Researcher: The target is a PemK family transcriptional regulator: MKRGEIRWYIFRSPDKRRPVLILTRNEVIDHLNEIIVVPVTRTIRAITTEVVLTSDDGMPVTCALNFDHVSLAQRDRIRQTLCSLPESRWPEVRRALLVACGFVDQETR

The starting antibody Fv, numbered sequentially along its heavy (HC) and light (LC) chains, is: VH: EVQLVQSGAEVKKPGSSVKVSCKASGYLSTDDFLHWVRQAPGQGLEWIGEIVVLDGDTKYNQKFKDRATLTVDKSTSTAYMELSSLRSEDTAVYYCARELPIFFGTVLDVWGQGTLVTVSS VL: DIQMTQSPSSVSASVGDRVTITCKASQSIDIWLAWYQQKPGKSPKLLIYKQGNLMSGVPSRFSDSGSGTDFTLTISSLQPEDFATYFCQQAYDDVLTFGGGTKVEIK

The two are predicted to dock like this:
């Protein structure tokens, strides 16, 4: 498991199976039972706390990372890798995370 | 290839309970979601609920929430559906089915052969 | 719950005919629809899901179309083994709902 992988995650009810982006830094990821993740949603609101992913990013359909739902995932519920986030997308991920956490003021998209 | 084999037909009286089993004849992944769907004679399909093999977490159709109980035994690769307080309108064929792991959405790719439950006095 | 309305309820057809079955959703489900075939005394069999994803072993004479609320299943040249009941299912919501079915019968 590496930071930047997009993997299947089995959520507890009422949610279900969804892809998540692995955010926990590589230095500690192998020692933790809970991993910081960002879920993927098919509902795209076009807001600054979303990062839209497409087939160019390795996703089978157009979808979005939803940084308003950053959470901890249980390691044993993180399953197969779908793809890895391209290096070019990390600046958008960083900004979306900082906006969602209130460290950076958002602008109207 | 996974196959789902269900327990045999049952005849029940109103007010009783039934427990239908669904055994995977191959390997059942802990990632799999299993669903229960019923079909009254000559009628369409009605979803009862789902269960994940990993930890037995469940979701039910609101219609059945108070009467249906889904369980799974990972050691035997067997899922169970129990329906209590049976009525004549519960007479149906009950299917178990495996969810195909697709990107978003829920579809059922492997179906058991079905179990006829007849509720009559 | 998303209601699925299927039409016709039955169709009489001959081998070689083109058969079209429609399915309407009570709200948009985008492309998230599946089609099942059920023969008498058998369990349903998944045919197609999410626009043109044919399951392994399903003949190419089966195709689907539509998005939003209006969907069709087409059998381009009906074969003897295609006489069955067909169901649509919305794959959008986590509460599954099915169409009422379309019985395809020998004329």
């Amino acid at each position: 498991m590496k930071r930047g992988e997009i993997r299947w995650y089995i959520f507890r009810s009422p949610d279900k199976r969804r892809p998540v982006l692995i955010l926990t830094r590589n230095e500690v990821i192998d020692h933790l039972n809970e991993i910081i993740v960002v879920p993927v949603t098919r509902t795209i609101r076009a807001i600054t706390t979303e990062v839209v992913l497409t087939s160019d990013d390795g996703m089978p359909v157009t979808c979005a990372l939803n940084f308003d739902h950053v959470s901890l995932a249980q390691r044993d519920r993180i399953r197969q890798t779908l793809c890895s986030l391209p290096e070019s997308r990390w600046p958008e991920v960083r900004r979306a995370l900082l906006v969602a956490c209130g460290f950076v003021d958002q602008e109207t998209r | 290839e996974v196959q789902l084999v269900q327990s045999g037909a049952e005849v029940k009286k109103p007010g009783s309970s039934v427990k239908v089993s669904c055994k995977a004849s191959g390997y059942l992944s802990t990632d799999d979601f299993l669903h229960w769907v019923r079909q009254a004679p000559g009628q369409g399909l009605e979803w009862i609920g789902e269960i994940v093999v990993l930890d037995g977490d469940t979701k039910y159709n609101q219609k059945f929430k108070d009467r249906a109980t889904l369980t799974v035994d990972k050691s035997t690769s067997t899922a169970y559906m129990e329906l209590s307080s049976l009525r004549s309108e519960d007479t149906a064929v009950y299917y178990c089915a495996r969810e195909l792991p697709i990107f978003f959405g829920t579809v059922l790719d492997v179906w058991g052969q079905g179990t006829l439950v007849t509720v009559s006095s | 719950d998303i209601q699925m309305t299927q039409s016709p309820s039955s169709v009489s057809a001959s081998v070689g005919d083109r058969v079209t079955i429609t399915c309407k959703a009570s709200q948009s489900i985008d492309i998230w629809l599946a089609w099942y075939q059920q023969k008498p005394g058998k369990s349903p069999k998944l045919l197609i899901y999410k626009q043109g994803n044919l399951m392994s072993g399903v003949p190419s004479r089966f195709s689907d179309s539509g998005s939003g609320t209006d969907f069709t299943l087409t059998i381009s040249s009906l074969q003897p083994e295609d006489f069955a009941t067909y169901f649509c299912q919305q794959a959008y919501d986590d509460v599954l709902t099915f169409g009422g079915g379309t019985k395809v019968e020998i004329k």

Modeller: All structures and outcomes here are computed predictions of the binding interface, not measurements.

Researcher: Do HC D57S and F103D undermine what the starting design does well?

Modeller: Yes, predicted binding falls sharply, with no reliable pose. HC D57 touched target R12 and S13, while HC F103 filled a hydrophobic patch including target W8, P19 and V61. Burying a charge there is probably costly, though the edits aren't separated.

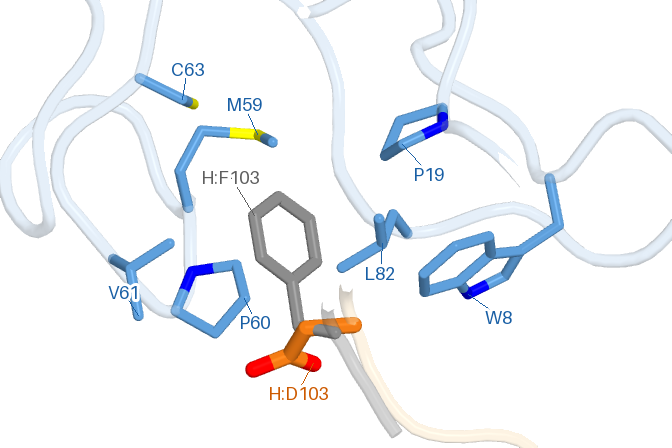
HC F103D near target W8, P19 and V61, with the old side chain gray, the new orange and target residues blue. Only one of the repeated predictions is pictured each time, with dashes for its possible hydrogen bonds; the text follows the consensus of the predictions, so the two can differ.

Researcher: How would HC E50R with LC Y92W change the interaction?

Modeller: It would weaken it, the prediction says, and the pose is uncertain. HC E50 formed a salt bridge with target K16, which arginine might repel. LC Y92 lay against target R42, so that edit could also matter.

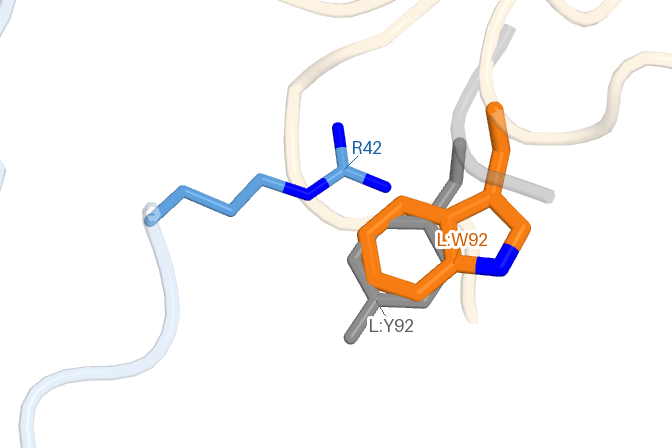
LC Y92W beside target R42.

Researcher: Would the antibody bind better or worse after HC E50D and D55A?

Modeller: Neither, predicted binding is similar, so the start remains the working design. Their salt bridges to target K16, R12 and R77 disappear, but HC D57 now pairs with target R77 and HC L54 reaches target R79, perhaps compensating.

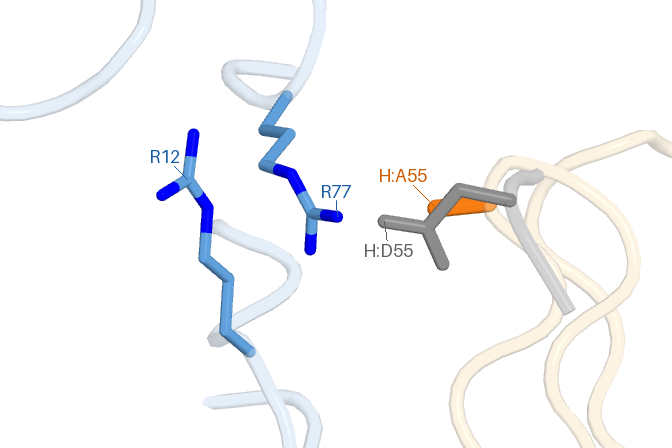
HC D55A beside target R12 and R77.

Researcher: Does HC F33Y undermine the working design?

Modeller: No, it improves predicted binding and is carried forward. The ring gives up target I10 but still rests against K16 and R17. A new hydrogen bond to the target's R17 backbone, presumably from the added hydroxyl, may explain the gain.

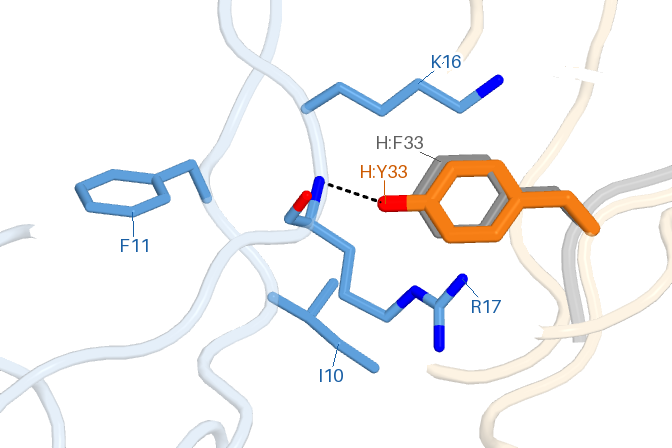
HC F33Y near target I10, K16 and R17.

Researcher: What would HC L54E with LC Q51A do to the interaction?

Modeller: It is predicted to weaken greatly, leaving no dependable pose. HC L54 sat against target I10 and R77, whereas LC Q51 had no consistent contact. That makes losing leucine the likelier cause, though this candidate can't establish it.

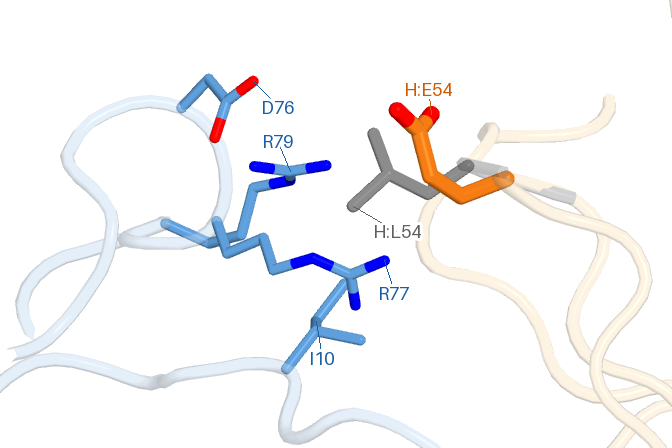
HC L54E near target I10, D76, R77 and R79.

Researcher: Better or worse with HC L54N alone?

Modeller: Far worse in the prediction, with the pose unresolved. Asparagine is close to leucine in size but polar, suggesting that target I10 and the aliphatic stem of R77 need a nonpolar partner.

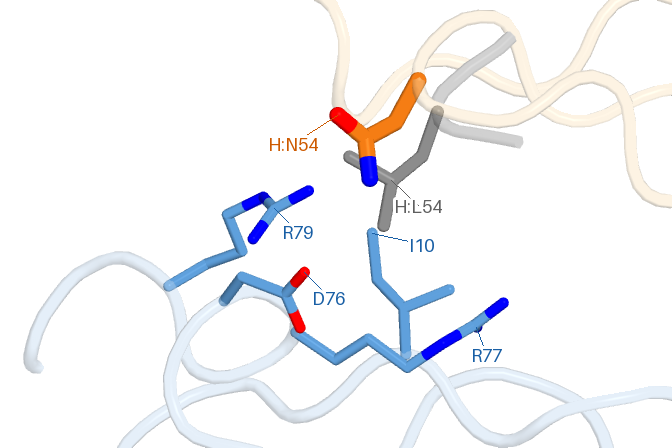
HC L54N near target I10, D76, R77 and R79.

Researcher: Does HC F104E undercut the working design?

Modeller: Yes, expected binding drops. Phenylalanine packed against target T41, R42 and V61; glutamate only grazes the last two, and HC I102 loses a backbone hydrogen bond to target R17. Even beside an arginine, a negative charge seems no substitute for the ring's surface.

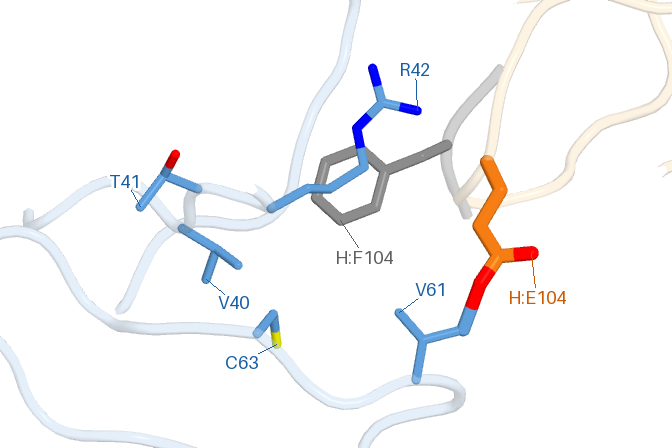
HC F104E near target T41, R42 and V61.

Researcher: How would HC K59Y with LC W32Y change the interaction?

Modeller: It would strengthen it, as modelled, and both join the working design. HC Y59 lies against target S13 and P14, where lysine touched P14 and hydrogen-bonded to its backbone. LC Y32 preserves the contact with target R42. Aromatic rings often suit proline, but neither edit can be credited alone.

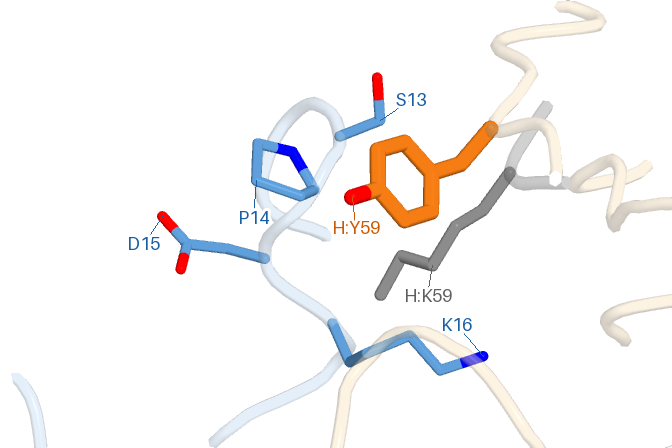
HC K59Y beside target S13 and P14.

Researcher: Would binding be better or worse after HC L100K and F103I?

Modeller: Better, by prediction, so both are kept. HC I103 retains target W8, P19, P60 and V61 but loses L82, and HC position 100 makes no lasting contact before or after. The contacts don't explain this gain.

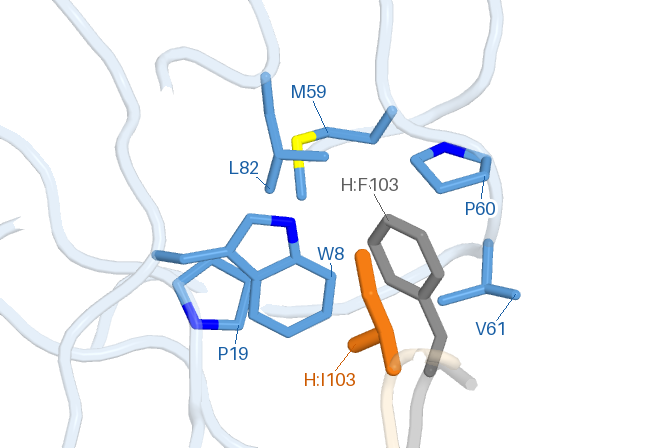
HC F103I among target W8, P19, P60 and V61.

Researcher: Do HC D55V and D57T undermine what the working design does well?

Modeller: Yes, computed binding suffers badly. HC D55 formed a salt bridge with target R77, and HC D57 hydrogen-bonded to target S13. Their replacements only brush these residues, and HC L54 slips off target R77. Removing both aspartates may leave neither to cover for the other.

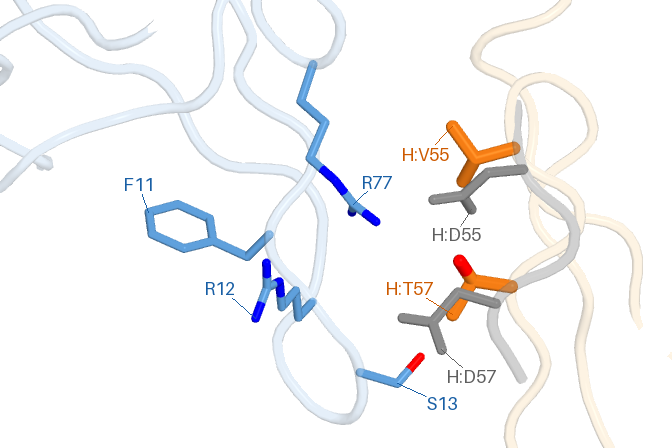
HC D55V and D57T near target R12, S13 and R77.

Researcher: How would HC Y33N and E99D affect the interaction?

Modeller: They are expected to weaken it greatly. Asparagine loses tyrosine's packing and hydrogen bond, scarcely reaching target R17, while the shorter acid switches its salt bridge from target K16 to R17. HC D31 and V52 also lose target I10, so the disruption seems to spread.

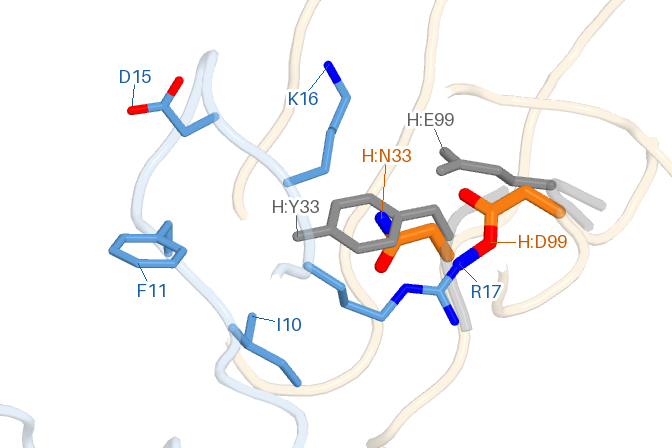
HC Y33N and E99D near target I10, K16 and R17.

Researcher: Better or worse after HC I103V with LC Y92L?

Modeller: Neither, expected binding is similar, and the working design stays. Valine reaches the same hydrophobic residues as isoleucine. LC L92 still touches target R42 but loses the backbone hydrogen bond, perhaps offset by a new salt bridge from LC D30 to that arginine.

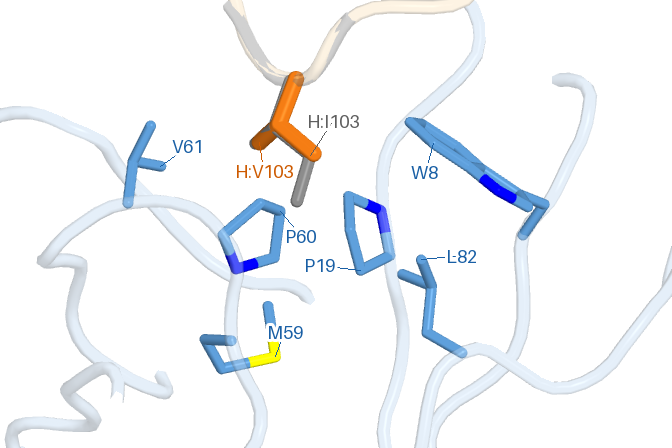
HC I103V among target W8, P19, P60 and V61.

Researcher: Do HC D55W and Y59I undermine the working design?

Modeller: Yes, heavily, in the prediction. Tryptophan touches target R77 but cannot keep the salt bridge, and isoleucine holds target P14 without S13. HC D57 and T58 each lose a hydrogen bond to target S13, suggesting a looser hold on that loop.

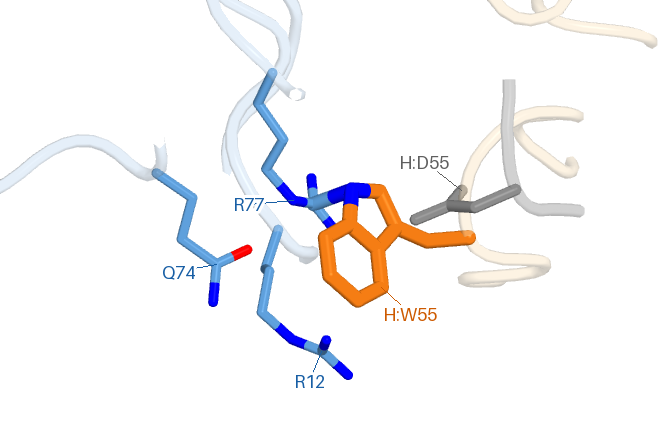
HC D55W near target R12, Q74 and R77.

Researcher: How would HC Y33D with LC Y92F change things?

Modeller: Predicted binding becomes much weaker, with no trustworthy pose. LC F92 retains a ring that could still meet target R42. I suspect the larger cost is removing the HC Y33 ring from target K16 and R17, though neither edit is isolated.

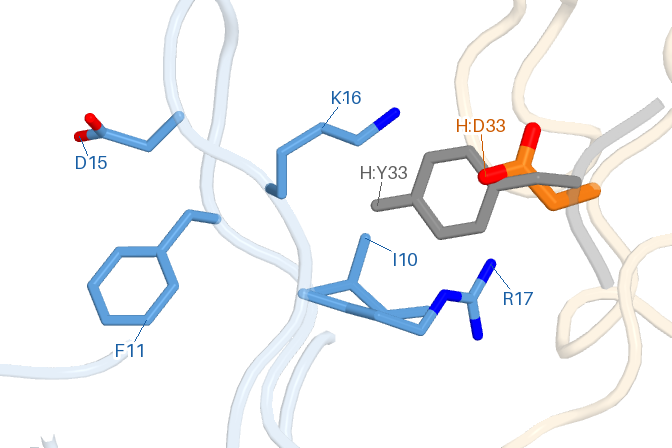
HC Y33D near target D15, K16 and R17.

Researcher: Would it bind better or worse with HC L54E by itself?

Modeller: Far worse, as computed. Leucine's packing against target I10 and R77 gives way to a glancing contact with R79, and HC V52 loses target I10 too. Together with the asparagine candidate, this points to a need for hydrophobic packing despite the nearby arginines.

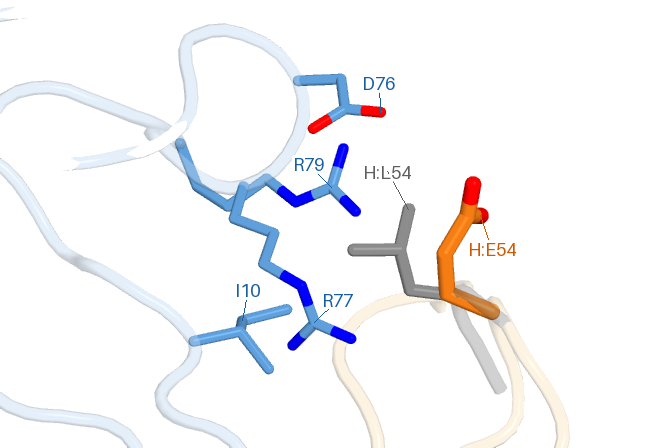
HC L54E beside target I10, R77 and R79.

Researcher: Does HC D55R undercut the working design?

Modeller: Yes, modelled binding weakens. Arginine pairs with target D76 but puts positive charge beside target R77, aspartate's former partner. HC D57 turns to that target arginine, and both HC D57 and T58 lose their hydrogen bonds to target S13. The new salt bridges apparently don't repay those costs.

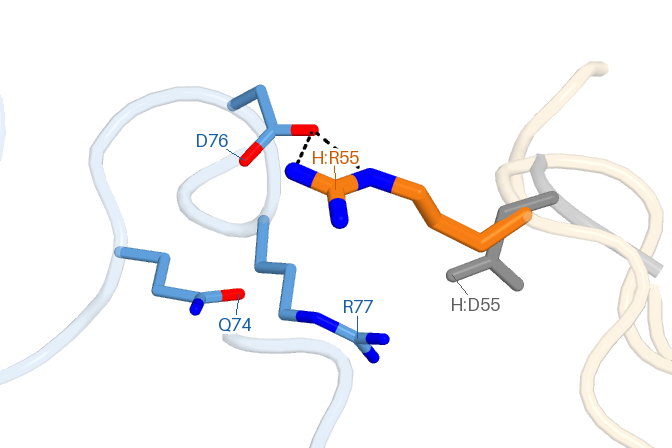
HC D55R near target Q74, D76 and R77.

Researcher: How would HC Y33W and H35D alter the interaction?

Modeller: They would weaken it greatly, by prediction. Tryptophan covers target I10, K16 and R17 but lacks tyrosine's hydrogen bond. HC H35 grazed target K16, whereas aspartate makes no stable contact. Some hydrogen bonds to target S13 also go, and either edit could be responsible.

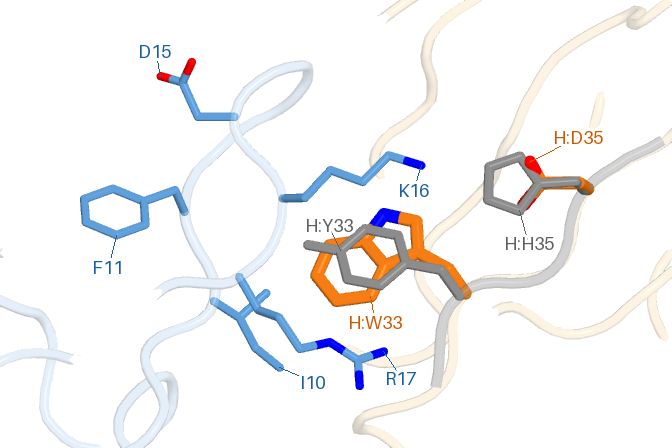
HC Y33W and H35D near target I10, K16 and R17.

Researcher: Better or worse after HC Y33E and T58A?

Modeller: Worse, the prediction suggests. Glutamate forms salt bridges with target K16 and R17 in place of tyrosine's packing and hydrogen bond. HC position 58 loses its backbone hydrogen bond to target S13, and packing on target I10 thins. Charge pairing seems insufficient to compensate.

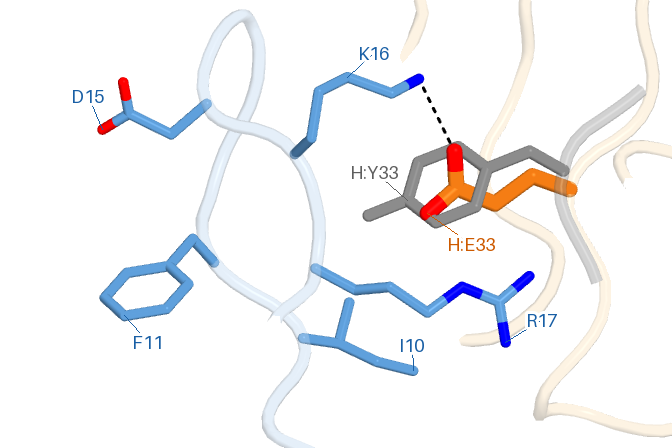
HC Y33E near target I10, K16 and R17.

Researcher: Which candidate is best overall?

Modeller: The working design carrying HC F33Y, K59Y, L100K and F103I with LC W32Y. It is predicted to bind far better than the start, with a confidently modelled interface: VH: EVQLVQSGAEVKKPGSSVKVSCKASGYLSTDDYLHWVRQAPGQGLEWIGEIVVLDGDTYYNQKFKDRATLTVDKSTSTAYMELSSLRSEDTAVYYCAREKPIIFGTVLDVWGQGTLVTVSS VL: DIQMTQSPSSVSASVGDRVTITCKASQSIDIYLAWYQQKPGKSPKLLIYKQGNLMSGVPSRFSDSGSGTDFTLTISSLQPEDFATYFCQQAYDDVLTFGGGTKVEIK

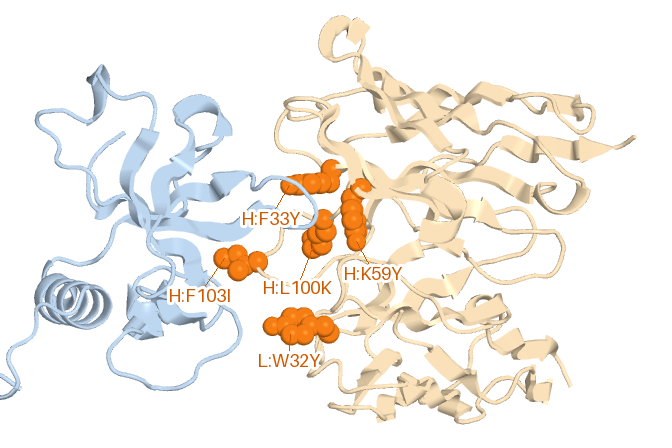
The final complex, with the target pale blue, the binder pale orange and side chains that differ from the start as orange spheres.

Researcher: What does this target want from a binder?

Modeller: The predictions favor hydrophobic packing bordered by acids. That means leucine at HC 54 against target I10 and R77, a nonpolar side chain such as isoleucine at HC 103 against target W8, P19, P60 and V61, and phenylalanine at HC 104 by target R42 and V61.

They favor tyrosine at HC 33, which both packs and hydrogen-bonds at target K16 and R17. HC Y59 on target P14 and LC Y32 on target R42 are supported only as a pair. In the best design, HC E50 and E99 pair with target K16, HC D31 with target R79 and HC D55 with target R77, while HC D57 and T58 hold target S13.

The predictions argue against positive charge beside those basic residues, against removing HC D55 and D57 together, and against trading packing side chains for acidic or small polar ones just because the target surface is positively charged.